Client: The target is small ribosomal subunit protein eS6 from Halobacteria: MASFTVVVGDPDSGMAYQLEAEDQDANRFIGKSIGDEVDGGSVGLDGYTLEITGGSDEAGRPLNGEVAGPNLQEVLMTGRQTGYHPERDGERRRITVRGREVSDAVAQINASITERGSADVDDLLGEGEDDE

The starting minibinder is: GRLSDNQYYKFNEKTGRIEVSKDEEDRRIFRRFIKKYGLEDYTYVEIMNDLAFPMSDVYQKFREFYLENR

Predicted complex (target, then binder):
């Protein structure tokens, strides 16, 4: 069964929340891609809607929204984007990325809240999410 | 949107990964990191994505900075 760390950003508060999705909840992400929406109930945010914005696989390769499907591809990066911040104009780098589609090869999913439910995020997640 | 003061991170040596933090000390360290490396114009999505990717330059710089300043 799939398991993901799901880091959810709240554009209204500016906070981020590190959450987990396992088994049935994780399966709701499989087959979705960067740009797709997922029901927030999958990570405990009942009534919220999330948009997948990125992620990385088990080996740390980033998901790239320009690459279709769930498989690895080597891309030539020429400008600032996920995983590449050129130090000089015109600098380019070949980087292995994973396609935009979530599969069981993915370890972390990044998402943003796009629709809010009636309950506050901190109330839904409880203070247990803040324990260190 | 731009990074906010409410979004900050730590490097967790046990997991070997950068994680979301709620610790005020980590907030101070992260803000200093952003200023030191000129990352104030990063969008919130960009930073989340770079910090999820161990091979990125931003990830490596933050891990190093955090370990020196915690």
């Amino acid at each position: 069964m799939a398991s993901f760390t799901v880091v959810v950003g709240d554009p209204d508060s500016g906070m981020a929340y590190q959450l987990e999705a396992e088994d049935q909840d994780a399966n709701r992400f499989i087959g979705k891609s960067i740009g797709d929406e997922v029901d927030g109930g999958s990570v405990g945010l009942d009534g919220y809607t999330l948009e997948i914005t990125g992620g990385s696989d088990e080996a740390g390769r980033p998901l790239n929204g320009e690459v279709a499907g769930p498989n690895l591809q080597e891309v030539l990066m020429t400008g600032r984007q996920t995983g590449y911040h050129p130090e000089r104009d015109g600098e380019r780098r070949r980087i292995t990325v994973r396609g935009r589609e979530v599969s069981d090869a993915v370890a972390q999913i990044n998402a943003s809240i796009t629709e809010r439910g009636s309950a506050d995020v901190d109330d839904l997640l409880g203070e247990g999410e803040d324990d260190e | 949107g731009r990074l906010s003061d409410n979004q900050y991170y730590k490097f967790n040596e046990k997991t070997g990964r950068i994680e979301v933090s709620k610790d005020e000390e980590d907030r101070r360290i992260f803000r200093r990191f952003i200023k030191k490396y000129g990352l104030e114009d990063y969008t919130y999505v960009e930073i989340m994505n770079d910090l999820a990717f161990p091979m990125s330059d931003v990830y490596q710089k933050f891990r190093e900075f955090y370990l020196e300043n915690r």

Consultant: All structures and binding outcomes here are computer predictions, not measurements.

Client: Would the K10Y+Y42L variant be preferred over the starting sequence?

Consultant: No, predicted binding is similar, so the start remains the parent sequence. Binder Tyr42 rests against target Arg80 and His85, while leucine only grazes His85, suggesting that this packing is dispensable. Binder position 10 makes no lasting contact either way.

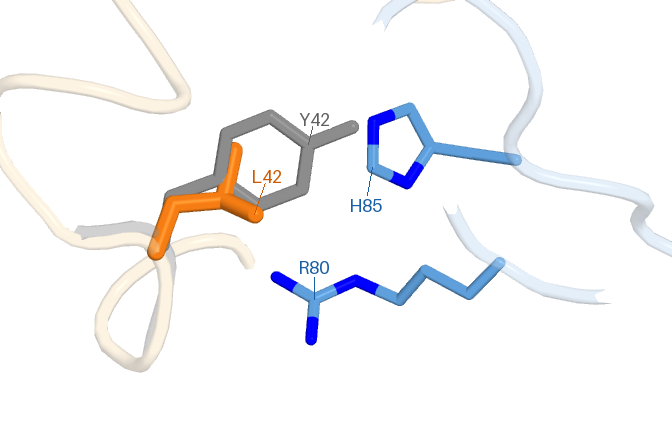
Y42L near target Arg80 and His85, with the old side chain gray, the new one orange and target residues blue. These views use one predicted model apiece and draw its polar contacts as dashes; the text counts only contacts that most of the models share.

Client: Is predicted binding better after R17F+Y44Q, or not?

Consultant: Better, yes, and this becomes the parent sequence. Binder Tyr44 lies against target Gly9 and Pro11; glutamine keeps the Gly9 contact and hydrogen-bonds to the target backbone at Gly14 and Met15. Binder Phe17 finds no steady partner, so an amide satisfying exposed backbone is a plausible explanation, though neither swap is isolated.

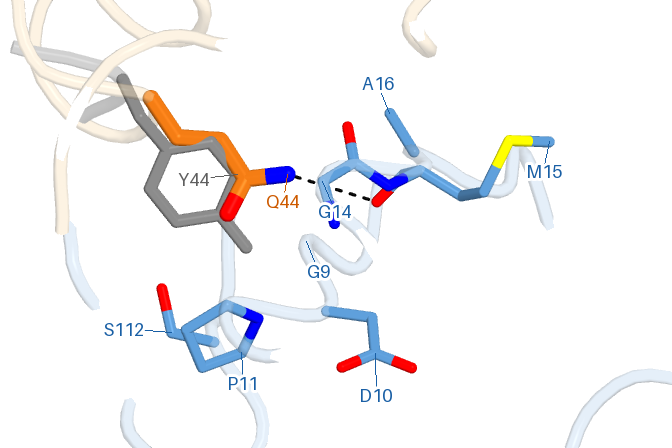
Y44Q near target Gly9, Pro11, Gly14 and Met15.

Client: Compare Y42D+M48F+D57F with the parent sequence: which is predicted to bind more tightly?

Consultant: The parent, by far; the variant cannot be placed reliably. Binder Met48 nestles against target Val7, Val8, Gly9 and Asn110, where a rigid ring may not fit. However, binder Tyr42, which bonds to target His85, and binder Asp57 also change, so the cause is uncertain.

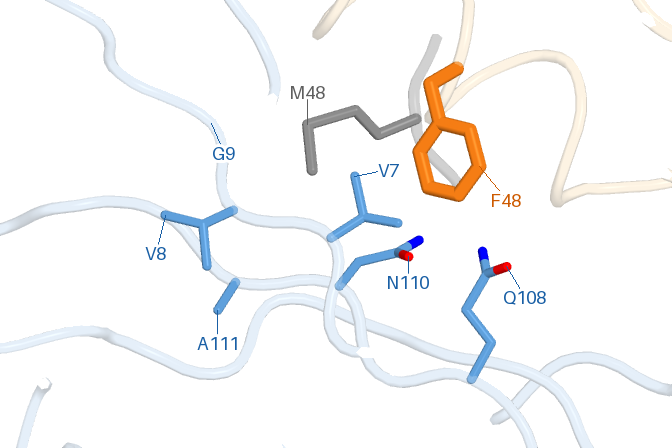
M48F near target Val7, Val8, Gly9 and Asn110.

Client: Could D50L give a tighter modelled hold?

Consultant: No, a far looser one, with no dependable bound arrangement. Binder Asp50 hydrogen-bonds to the backbone of target Gly83. Leucine's side chain cannot, which suggests that this bond is an anchor.

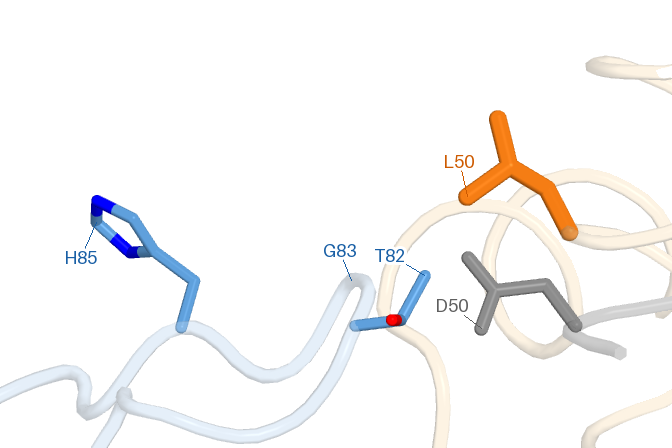
D50L near target Thr82, Gly83 and His85.

Client: Would K35E+Q44I+P54K be preferred over the parent sequence?

Consultant: No, the parent is predicted to bind better. Binder Ile44 touches target Gly14 and Met15 but lacks glutamine's hydrogen bonds, and binder Asn6 loses its bond to target Ser13. These losses may outweigh a new backbone bond between binder Lys54 and target Gly60. Binder position 35 stays uninvolved.

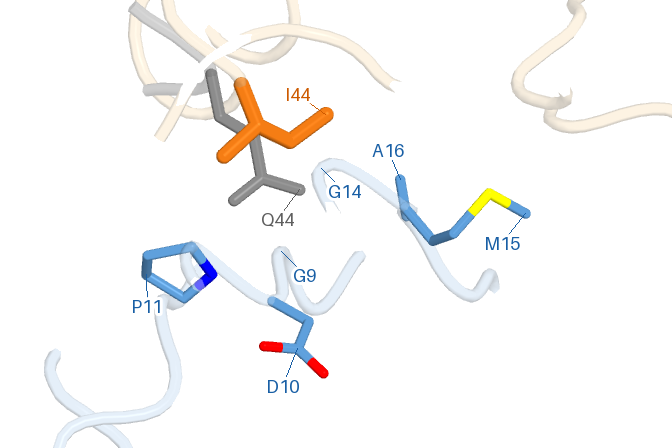
Q44I near target Gly9, Gly14 and Met15.

Client: Does Y42Q+D50K+S56H improve computed binding, or not?

Consultant: It makes it far worse, leaving no trustworthy placement. The replaced binder residues Tyr42 and Ser56 touch target His85 and Gly83, respectively. Losing binder Asp50 could be enough, given D50L, but the other swaps may contribute.

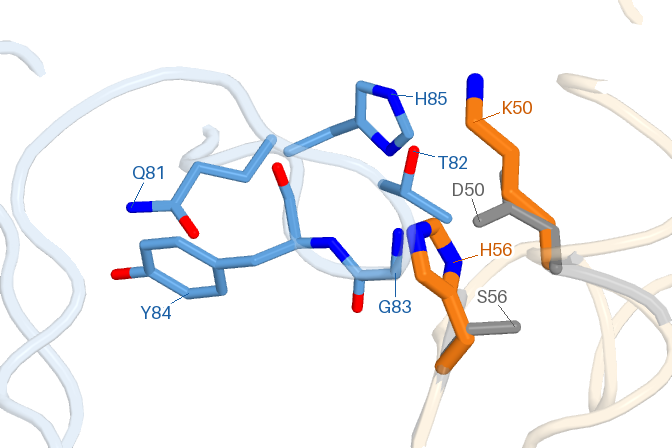
D50K+S56H, overlaid on the parent's pose, near target Thr82, Gly83 and His85.

Client: Between E46L+F53H and the parent sequence, which is expected to bind more tightly?

Consultant: The parent, by a wide margin. There, binder Phe53 leans on target Pro62 and Gly83, while binder Glu46 only brushes target Thr82. The variant has no reliable bound structure, so contacts cannot show which swap hurts.

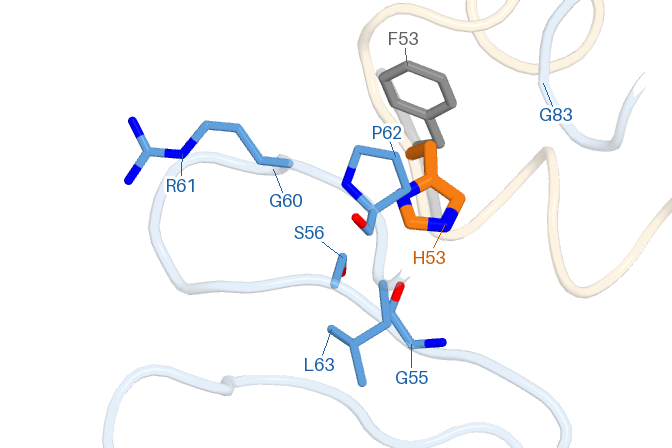
F53H, overlaid on the parent's pose, near target Gly60, Pro62 and Gly83.

Client: Could Q7A+F53S+P54K tighten the predicted hold?

Consultant: Yes, greatly, and all three swaps carry forward. Binder Ala7 adds target Met15 to glutamine's contact with Ala16. Binder Ser53 stays against target Pro62 and bonds to the backbone of target Gly60, as does the backbone of binder Lys54. Lysine has the backbone NH that proline lacks, and smaller side chains at 7 and 53 may allow a closer fit, but the credit cannot be divided.

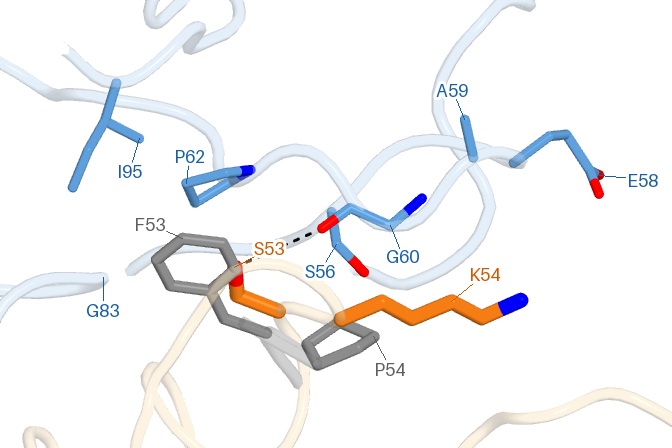
F53S+P54K near target Gly60, Pro62 and Gly83.

Client: Would M55F be favored over this parent sequence?

Consultant: No, they are predicted to bind about equally, so methionine stays. Binder Met55 touches target Arg61; phenylalanine also reaches target Gly60, apparently without benefit.

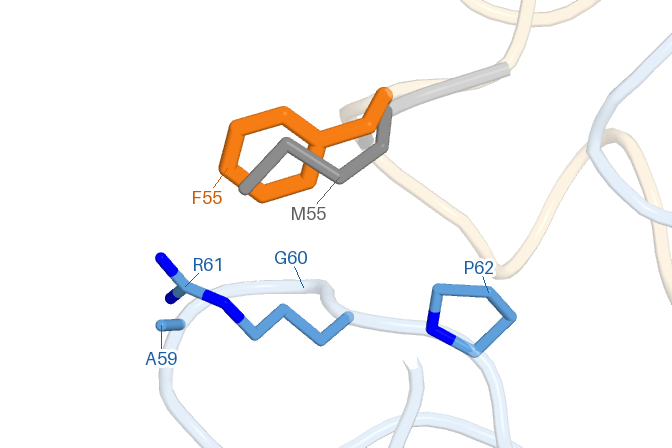
M55F near target Gly60 and Arg61.

Client: Is modelled binding better after F17R+A52S, or not?

Consultant: It is about unchanged, and neither swap is kept. Binder Arg17 trades phenylalanine's packing against target Glu58 for hydrogen bonds to target Ser56 and Asp57. Binder Ser52 keeps alanine's backbone bond to target Ser56, touches target Gln108 and bonds to target Asn110. The new bonds may merely repay the cost of displacing water.

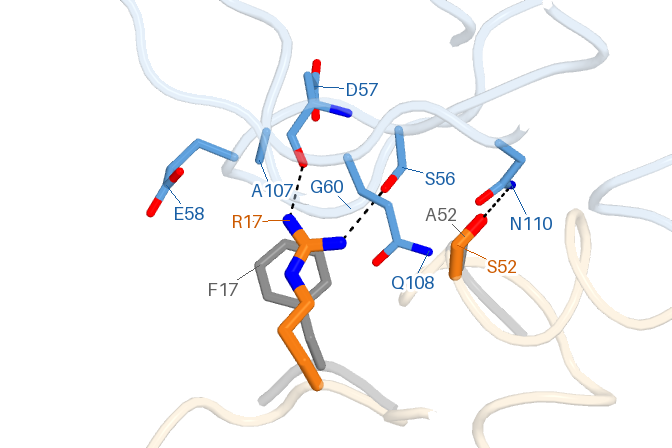
F17R+A52S near target Ser56, Asp57, Glu58 and Asn110.

Client: Compare K22L+S53A+M55G with the parent sequence: which has the stronger predicted binding?

Consultant: The parent, by a lot. Binder Ala53 lacks the hydroxyl that bonds to target Gly60, binder Gly55 gives up target Arg61, and binder Leu22 loses lysine's faint contacts, including target Glu127. Any of these could matter.

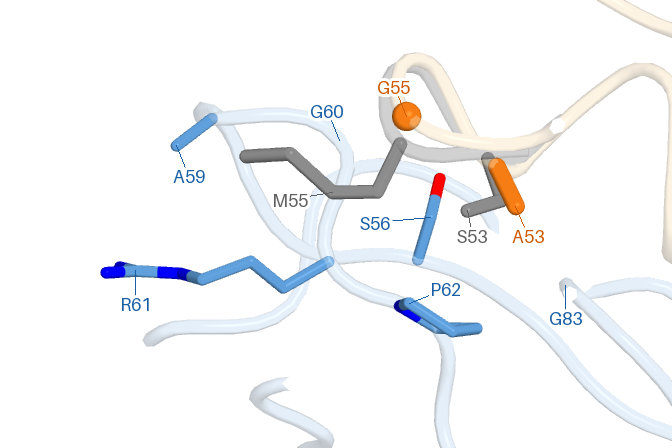
S53A+M55G near target Gly60, Arg61 and Pro62.

Client: Could E19Q+K22L+S53T give a firmer computed grip?

Consultant: No, a much looser one. Binder Gln19 still meets target Gln18, but binder Thr53 misses serine's bond to target Gly60 despite having a hydroxyl. Binder Lys22 is also gone again, so threonine alone cannot be blamed.

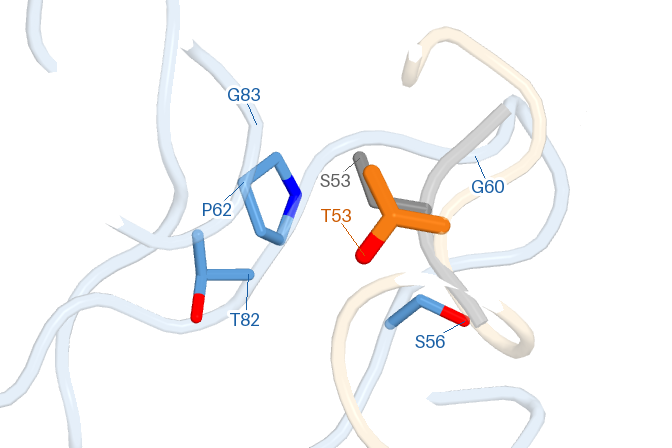
S53T near target Gly60 and Pro62.

Client: Would A7Y+Q44P be preferred for engaging the target?

Consultant: No, the parent sequence is predicted to bind far better. Binder Tyr7 loses alanine's fit against target Met15 and Ala16, perhaps through bulk. Binder Pro44 loses glutamine's now light contacts and may distort its helix. Their effects cannot be separated.

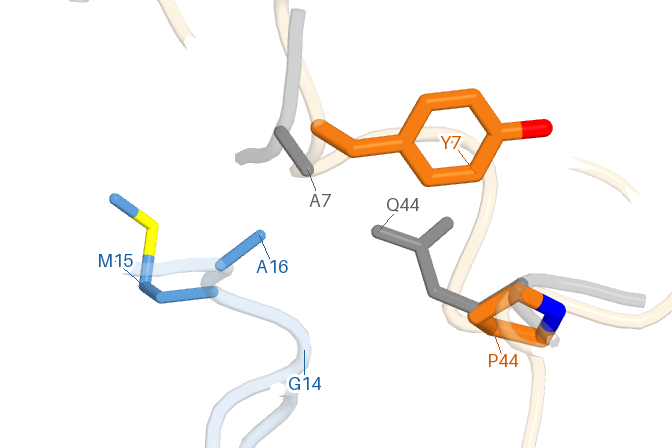
A7Y+Q44P near target Gly14, Met15 and Ala16.

Client: Is predicted binding better after K22G, or not?

Consultant: It is far worse. Binder Lys22 only skims target Met15, Ala16, Tyr17 and Glu127, so losing those contacts hardly explains the drop. Its positive charge may suit this acidic target, which would also fit both K22L variants.

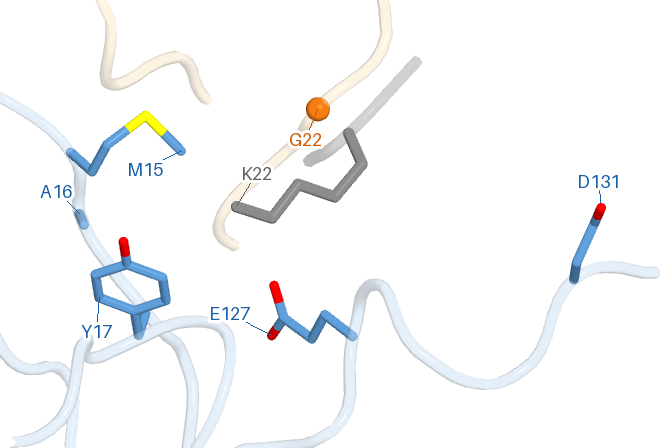
K22G near target Met15, Tyr17 and Glu127.

Client: Which is expected to bind more tightly, N6T or the parent sequence?

Consultant: The parent. Binder Asn6 bonds to the backbone of target Ser13 and lies against target Met15. The shorter, branched threonine does neither, possibly for lack of reach, and binder Ser4 also lets go of target Gly14.

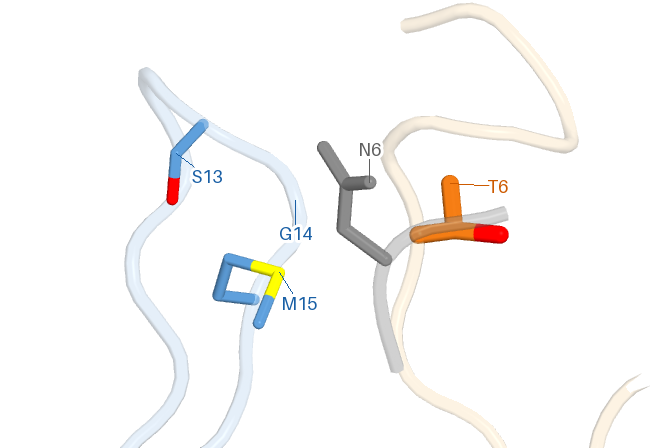
N6T near target Ser13, Gly14 and Met15.

Client: Could A7G strengthen the modelled hold?

Consultant: No, it loosens it. Binder Gly7 gains a backbone bond to target Gly14 but loses target Met15 and Ala16, while binder Ser4 detaches. Alanine's methyl probably supplies packing and steadies the loop.

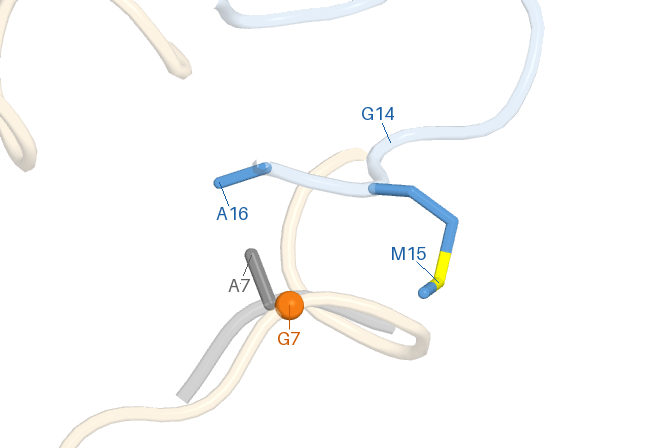
A7G near target Gly14, Met15 and Ala16.

Client: Would M55P be preferred over the parent sequence?

Consultant: Yes, it is predicted to bind better, and it is kept. Binder Pro55 exchanges methionine's contact with target Arg61 for target Pro62 and Ile95, and its backbone bonds to target Arg93. The ring may brace the loop against this nonpolar patch, outweighing the lost bond between binder Ser53 and target Gly60.

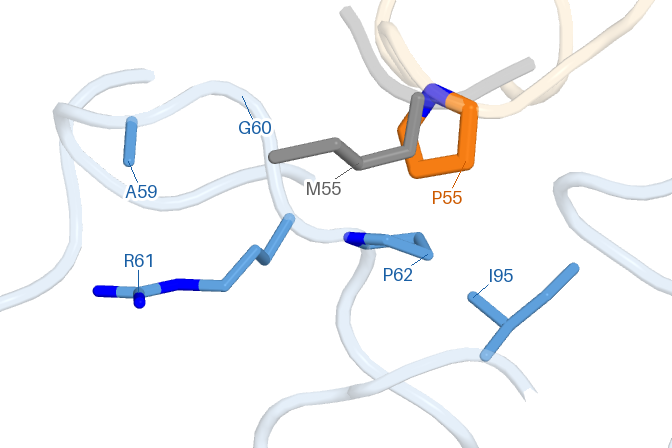
M55P near target Arg61, Pro62 and Ile95.

Client: Which design is best overall?

Consultant: Q7A+R17F+Y44Q+F53S+P54K+M55P, which has a confidently modelled interface and is predicted to bind far better than the start: GRLSDNAYYKFNEKTGFIEVSKDEEDRRIFRRFIKKYGLEDYTQVEIMNDLASKPSDVYQKFREFYLENR

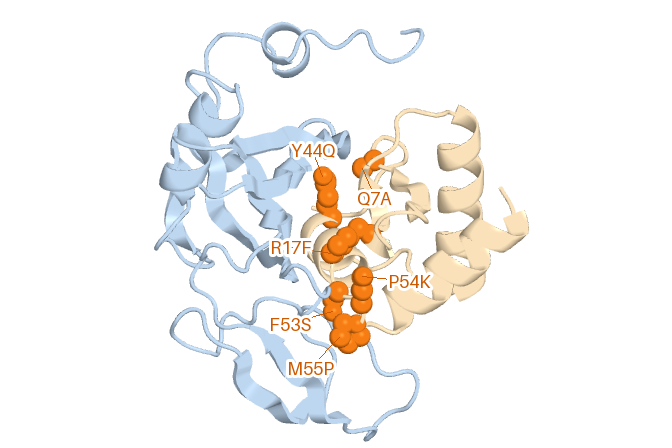
The final complex, with the target pale blue, the binder pale orange and changed side chains as orange spheres.

Client: What does this target want from a binder?

Consultant: The predictions favor hydrogen bonds to its backbone, surrounded by compact packing. In the binder's second helix, that means Asp50 for target Gly83, probably an amide at 44, and flexible Met48 against target Val7, Gly9 and Asn110. Binder Asn49 bonds to target Thr53 and Asn110, and binder Val20 meets target Ala16 and Gln18, though neither is varied.

Along target Ser13 to Ala16, they favor binder Asn6 and small Ala7, with Lys22 retained nearby. Around target Gly60, Pro62 and Ile95, they favor a binder loop with small, polar Ser53, which ends up bonding to target Gly83, an available backbone NH at 54, and rigid Pro55.

They argue against replacing binder Asp50 or Lys22, shortening Asn6 or putting glycine at 7. Less certainly, since these come from combined swaps, they disfavor aromatic rings at binder positions 7 and 48, and isoleucine or proline at 44.